# Residue swaps in a nanobody modelled against a zinc-ribbon domain-containing protein

The target is the zinc-ribbon domain-containing protein from *Lacipirellula limnantheis*, possibly one domain of it, and the binder is a nanobody.

Target sequence: MAAEYYERDGIKYEIHVQTKSGQFAARWTCPVCQTTGGPSRWFHFEKEAIDRNKVSAFIEHHNVFHKAARSAAG

Starting nanobody sequence: EVQLVESGGGLVQAGGFLRLSCELRGSTVDGYLVAWFRQAPGKEREFVAGMGFMTFYREFVKGRFTISRDNAKSTVYLQMSSLKPEDTAIYFCARSKNRNGLVNSLKDFYWGRGTQVTVSS

Predicted starting complex, target first:
């Protein structure tokens, strides 16, 4: 199992890819609040597993908790 | 008009179990981001668990809580086990306003009124 890092607004999210029988799943971890997501379902391509986790981490988590706090200052 | 009604809170001893329920009235949960938050006295409301494209949990959960949903009943659950005194809080259910999962802030959620969970030592 290997961890890769994907950056959003200066925050490096860890995405851990797991392989089994030629298929891919992944899970993610937020370094700021330690929220963890996944694992995803199994996909035929690694990029699919990574992209599903980016949607979860960036859209469903980051935009709510780490983007909104900055806009409330305006 | 979307209403969220939490239930299942109460007083329980440390190490105990509770299952919180959140019924949506006037709408559904299928295809939406749903979440549980909590707020202890004198503290800010904090995220506990969410379910959208996948499930995600704050670290303090440590595998003790499980979020789930029953689309047929328009209900979201939080199964809580190994409860600790520091879990004492009002627990709030929330559902995103948009079906496609696009959220930008806590203003993009409908909120319930909360249910009290009290864990005695």
């Amino acid at each position: 199992m290997a961890a890769e890092y994907y950056e959003r607004d200066g925050i490096k999210y860890e995405i851990h890819v797991q392989t089994k029988s030629g298929q891919f799943a992944a899970r993610w971890t937020c370094p700021v609040c330690q929220t963890t997501g996944g694992p995803s379902r199994w996909f035929h391509f690694e990029k699919e597993a990574i992209d599903r986790n980016k949607v979860s981490a960036f859209i469903e988590h980051h935009n709510v908790f780490h983007k909104a706090a900055r806009s409330a200052a305006g | 008009e979307v209403q969220l009604v939490e239930s299942g809170g109460g007083l329980v001893q440390a190490g105990g179990f509770l299952r919180l329920s959140c019924e949506l009235r006037g709408s559904t949960v299928d295809g939406y981001l749903v979440a549980w938050f909590r707020q202890a006295p004198g503290k800010e409301r904090e995220f506990v668990a969410g379910m959208g494209f996948m499930t995600f949990y704050r670290e303090f959960v440590k595998g003790r809580f499980t979020i789930s949903r029953d689309n047929a009943k328009s209900t979201v659950y939080l199964q809580m086990s190994s409860l600790k005194p520091e879990d004492t809080a009002i627990y709030f259910c929330a559902r995103s306003k948009n079906r496609n999962g696009l959220v930008n802030s806590l203003k993009d959620f409908y909120w319930g009124r909360g249910t009290q969970v009290t864990v005695s030592s």

Every structure and every binding outcome below is calculated, and none has been measured. Residues are numbered sequentially along each chain as shown, not by an antibody numbering scheme.

## 1. N104Y

The first mutant changes N104 in the binder's CDR3, replacing a small polar side chain with a large aromatic one. In the parent, here the starting design, N104 makes only slight contact with the target, near N63, V64, K67 and A68.

The mutant is predicted to bind worse, so N104 stays. The model offers no dependable placement for Y104, and so no new contacts to read. A plausible inference is that the larger ring is hard to accommodate where asparagine only grazes the target.

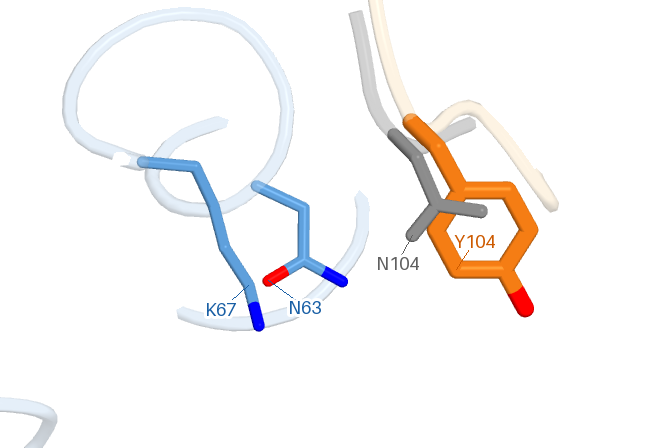
Close-up of N104Y with target residues N63 and K67; the old side chain is gray, the new one orange and the target blue. These views use one predicted model apiece and draw its polar contacts as dashes; a bond that most other predictions lack is treated as absent in the text.

## 2. F56W

F56 lies in CDR2 and packs against target residues W28 and T35, on the strands, and E60, on a helix. The swap keeps an aromatic side chain but makes it bulkier.

The modelled interface deteriorates sharply, and the parent keeps F56. W56 has no reliably predicted position. Since both residues are aromatic, the likelier problem is size: the space between W28 and E60 may not admit the wider indole.

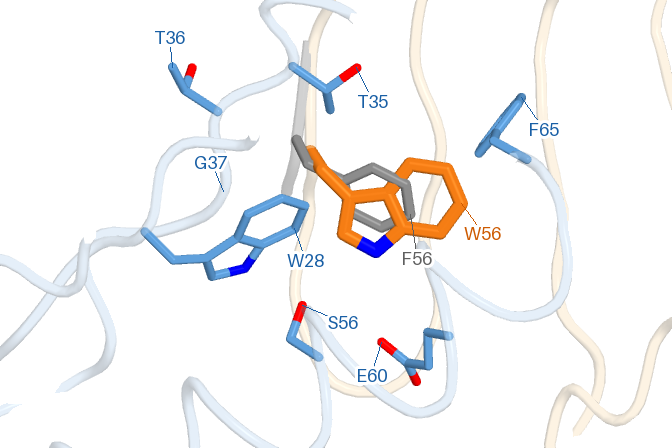
Close-up of F56W with target residues W28, T35, T36, G37, S56, E60 and F65.

## 3. G52N

G52, also in CDR2, has no side chain and only brushes target E60. The swap gives this position a polar amide side chain.

The calculation strongly disfavors the mutant, and G52 is retained. No trustworthy contacts emerge for N52. Glycine touches so little that lost contacts can hardly explain the result; the added bulk may be what this part of the loop cannot take.

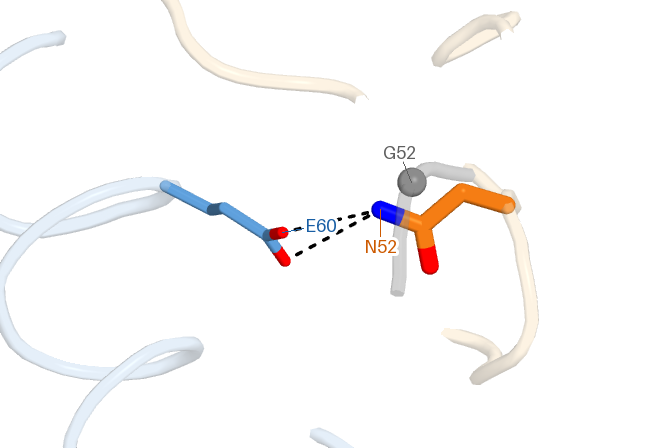
Close-up of G52N with target residue E60.

## 4. M54F

M54 sits in CDR2 and reaches into a patch formed by target G38, S40, R52, N53 and S56, where a loop meets a helix. Phenylalanine preserves the hydrophobic character but replaces a slender, flexible chain with a rigid ring.

In silico, the mutant underperforms the parent by a wide margin, and M54 remains. The model cannot place F54 with confidence. Because hydrophobicity is kept, the shape and rigidity of the ring are the more likely cause.

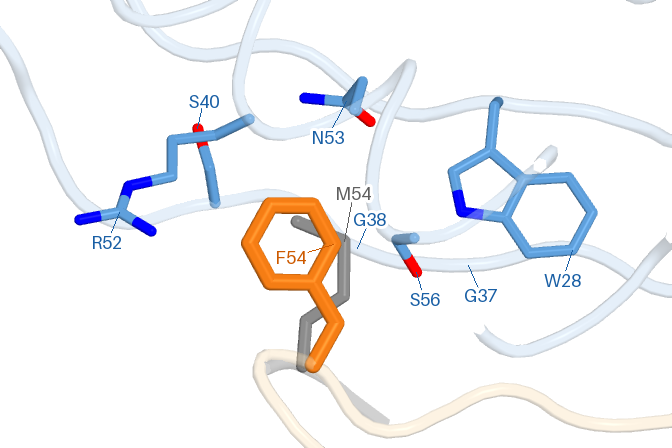
Close-up of M54F with target residues W28, G37, G38, S40, R52, N53 and S56.

## 5. Y57R

Y57 in CDR2 runs alongside a target strand, and its backbone hydrogen-bonds with the backbone of T36. The swap exchanges an aromatic side chain for a long, positively charged one.

This mutant outperforms the parent in silico, and R57 is carried forward. The backbone pairing with T36 survives. The arginine side chain adds hydrogen bonds to the backbone of T36 and G38 and to the T36 side chain, and it also packs against T36. The gain probably comes from arginine's reach and its capacity for several hydrogen bonds at once.

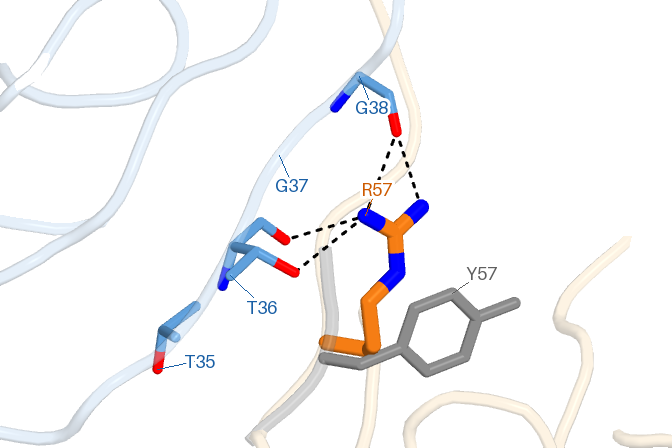
Close-up of Y57R with target residues T35, T36, G37 and G38.

## 6. R58V

The parent now carries R57. Its neighbor R58, also in CDR2, packs against target C33 and hydrogen-bonds through its side chain to the C33 backbone. Valine is shorter, uncharged and unable to hydrogen-bond through its side chain.

Predicted binding is far worse, so R58 stays. V58 receives no dependable pose. Losing the polar end of arginine, and with it the link to C33, is a reasonable explanation.

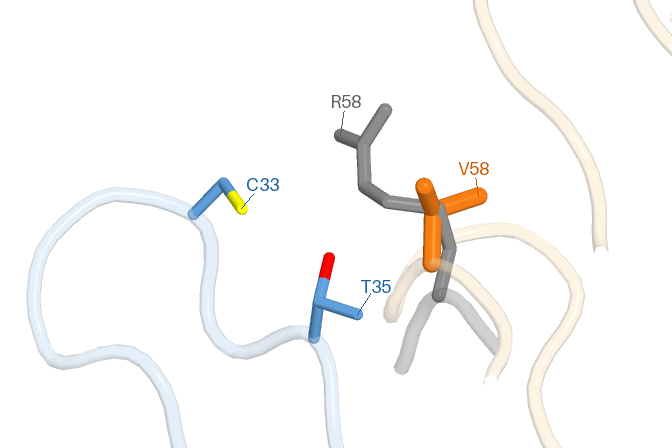
Close-up of R58V with target residues C33 and T35.

## 7. G52N

The glycine-to-asparagine swap at CDR2 position 52 is tested again, this time beside R57. As before, G52 only skims target E60.

The mutant is again expected to reduce affinity severely, and the parent is unchanged. N52 still lacks a credible placement. The new neighbor does not rescue the swap, which fits the earlier inference that a side chain is poorly tolerated here.

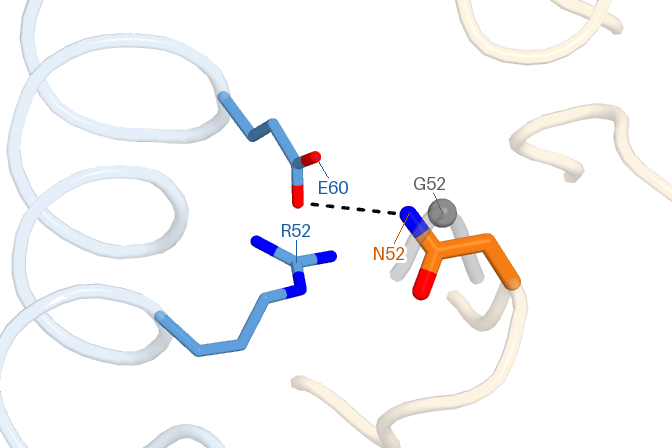
Close-up of G52N with target residues R52 and E60.

## 8. G52P with L106D

Two swaps are made together. G52P puts a rigid, ring-closed residue where glycine lightly touches target E60. L106D, in CDR3, replaces a hydrophobic side chain that packs against target V64 with a negatively charged one.

The double mutant is disfavored by a large margin, and neither swap is kept. Neither new residue is placed with confidence. Aspartate is a poor chemical match for V64, and proline restricts the backbone, but nothing here separates the two effects.

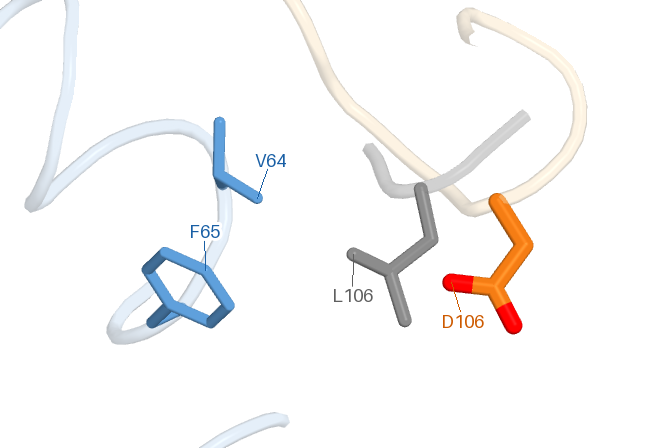
Close-up of L106D, the variant laid onto the earlier design's pose, with target residues V64 and F65.

## 9. F56Y with L102A

Another pair is tested. F56Y, in CDR2, adds a hydroxyl to the ring that packs against target W28, T35 and E60. L102A, in CDR3, trims a side chain that packs against I59 on a target helix.

The modelled interface improves, and both swaps enter the parent. Y56 hydrogen-bonds to E60 and packs against W28, G37, S56 and E60, while A102 keeps only light contact with I59 and N63. Elsewhere, F53 gains packing on S56 and I59, and R58 gains packing on T35. R57 loses its hydrogen bond to the T36 side chain and its packing there, and L106 loses its contact with V64. The tyrosine hydroxyl, which can bond to the acidic E60, is a likely contributor, but the separate effect of each swap is unknown.

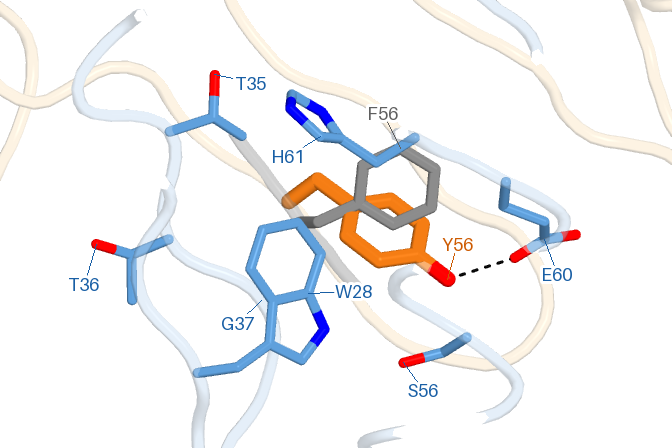
Close-up of F56Y with target residues W28, T35, T36, G37, S56, E60 and H61.

## 10. M54L

Position 54 in CDR2 is revisited in the parent carrying R57, Y56 and A102. M54 packs against target G37, G38, S40, N53 and S56. Leucine is also hydrophobic, but shorter and branched.

The calculation favors this mutant, and L54 is carried forward. L54 packs against the same target residues as M54, so the contacts do not account for the gain. A compact aliphatic side chain may simply fill the patch better.

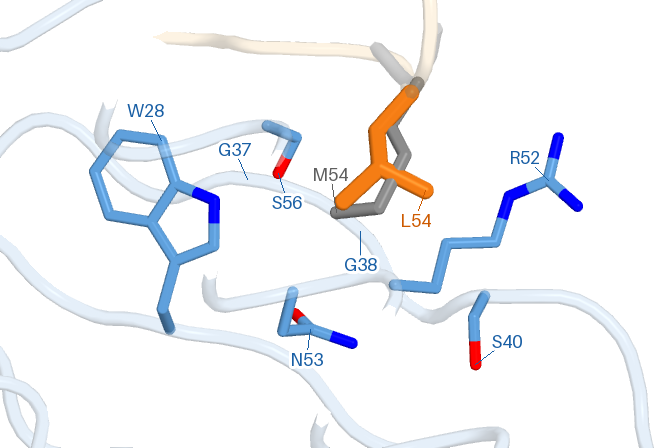
Close-up of M54L with target residues W28, G37, G38, S40, R52, N53 and S56.

## 11. F53L

F53 in CDR2 packs against target helix residues R52, V55 and S56, and its backbone hydrogen-bonds to E60. The swap replaces the aromatic ring with a smaller aliphatic side chain.

The mutant is predicted to bind better than the parent, and L53 is kept. The backbone hydrogen bond to E60 remains. Packing on V55 and S56 also persists, while contact with R52 gives way to contact with I59 and E60. Leucine's smaller size probably lets it settle among the target's aliphatic V55 and I59 side chains.

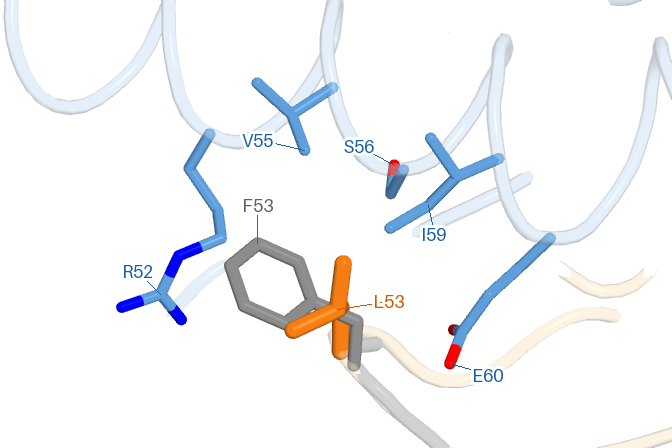
Close-up of F53L with target residues R52, V55, S56, I59 and E60.

## 12. R58V

The arginine-to-valine swap at CDR2 position 58 returns in the parent that now includes L53 and L54. R58 hydrogen-bonds through its side chain to the backbone of target C33 and packs against T35.

Affinity is again expected to fall steeply, and R58 stays. This time V58 can be placed, but it only grazes T35 and has no bond to C33. Nearby, R57 loses its side-chain hydrogen bond to the T36 backbone. The loss of polar contacts along this strand edge is the probable cause.

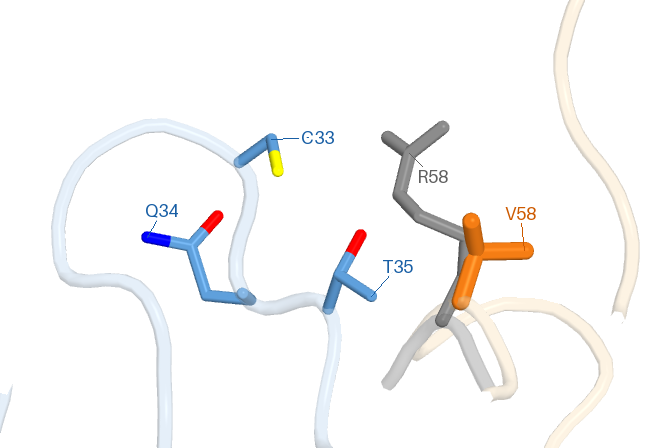
Close-up of R58V with target residues C33, Q34 and T35.

## 13. R57G

This swap removes the whole side chain of R57 in CDR2. That arginine hydrogen-bonds to the backbone of target T36 and G38, while its own backbone pairs with T36.

The modelled interface deteriorates drastically, so R57 is retained. The model gives G57 no reliable position. Glycine cannot supply the side-chain hydrogen bonds, and its flexibility may also loosen the loop.

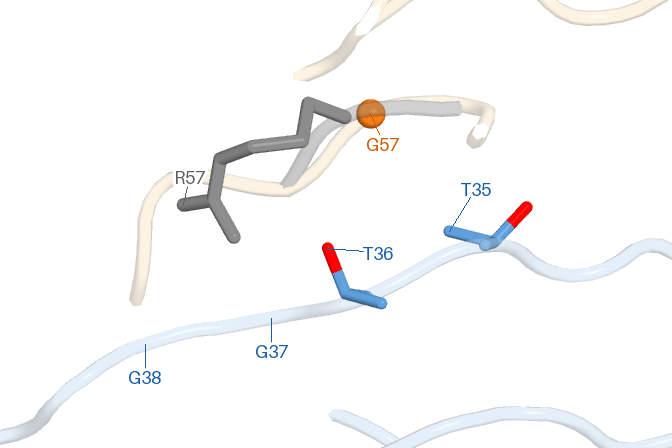
Close-up of R57G with target residues T35, T36, G37 and G38.

## 14. L54N

L54 in CDR2 packs against target G37, G38, S40, N53 and S56. Asparagine is similar in size but polar.

The mutant fares far worse than the parent in silico, and L54 remains. N54 is not confidently placed. With size nearly constant, the loss of hydrophobic character is the likeliest reason.

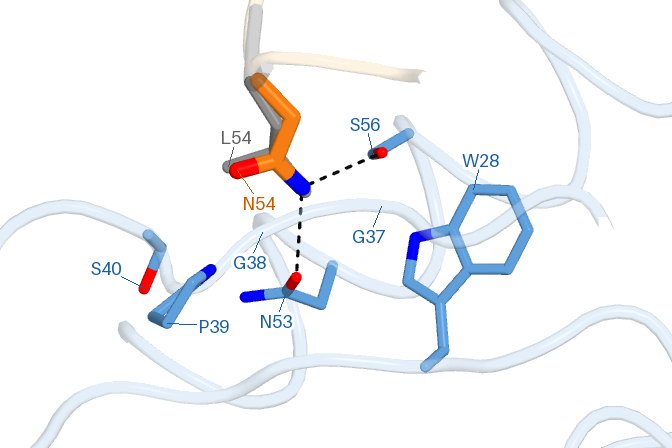
Close-up of L54N with target residues W28, G37, G38, P39, S40, N53 and S56.

## 15. S105A

S105 in CDR3 lies at the margin of the interface, lightly touching target N63 and V64. Alanine removes its hydroxyl and changes little else.

Predicted binding is essentially unchanged, and the parent keeps S105. A105 makes the same slight contacts, which suggests that the hydroxyl does little for binding.

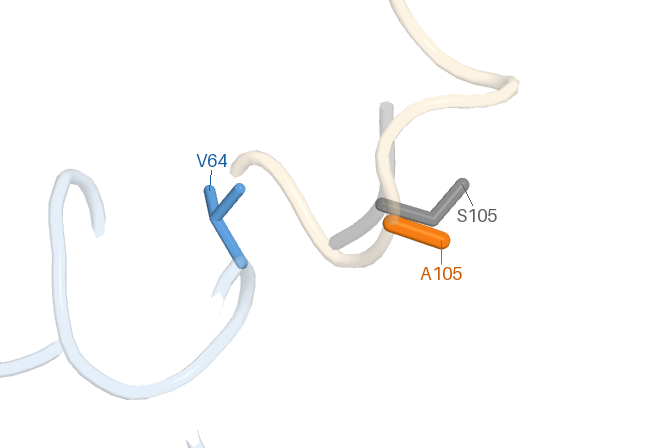
Close-up of S105A with target residue V64.

## 16. G101N

G101, in CDR3, comes only marginally near target I59. The swap adds a polar side chain to a residue that had none.

The calculation disfavors the mutant heavily, and G101 stays. N101 touches I59 as faintly as glycine did, so the contacts do not explain the drop.

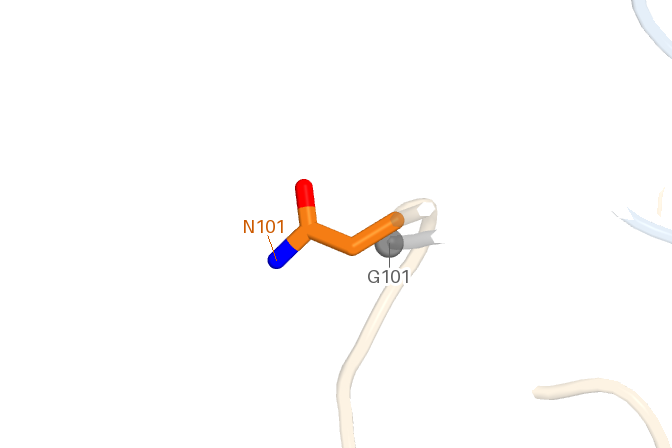
Close-up of G101N, with no target residue close enough to be drawn.

## The final design

The best design is the parent left standing after G101N. It carries F53L, M54L, F56Y, Y57R and L102A, and is predicted to bind far better than the starting nanobody, although its modelled interface is only moderately confident.

Final nanobody sequence: EVQLVESGGGLVQAGGFLRLSCELRGSTVDGYLVAWFRQAPGKEREFVAGMGLLTYRREFVKGRFTISRDNAKSTVYLQMSSLKPEDTAIYFCARSKNRNGAVNSLKDFYWGRGTQVTVSS

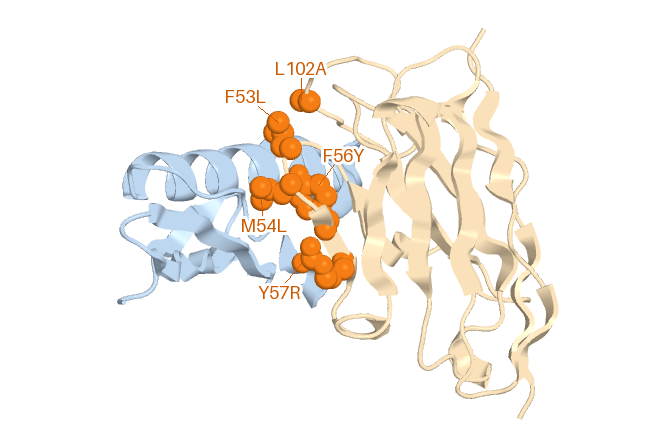
The whole final complex, with the target in pale blue, the binder in pale orange and the side chains that differ from the start as orange spheres.

## What this target wants from a binder

The predictions favor a binder whose CDR2 carries most of the interface, lying between the target's strand edge and its helix. Position 54 wants a compact, flexible or branched hydrophobic side chain: leucine surpasses methionine, while phenylalanine and asparagine both fail. Position 53 favors leucine over phenylalanine, beside V55 and I59.

At position 56, a single aromatic ring suits the site and tryptophan does not. Tyrosine, with its bond to E60, looks promising, but it arrived together with L102A, so its own benefit is unproven. Positions 57 and 58 both favor arginine, whose side chains hydrogen-bond to the target backbone at T36, G38 and C33. Glycine at 57 and valine at 58 are costly.

Glycine is best kept at 52, where asparagine fails in two backgrounds, and at 101, where asparagine also fails. Proline at 52 and aspartate at 106 were tried only together, so neither can be blamed alone. In CDR3, tyrosine at 104 is disfavored, while 105 accepts serine or alanine equally.

Other modelled contacts, including L33 with E60, F37 and F47 with F65, and V103 with V64, were never varied, so their importance remains open.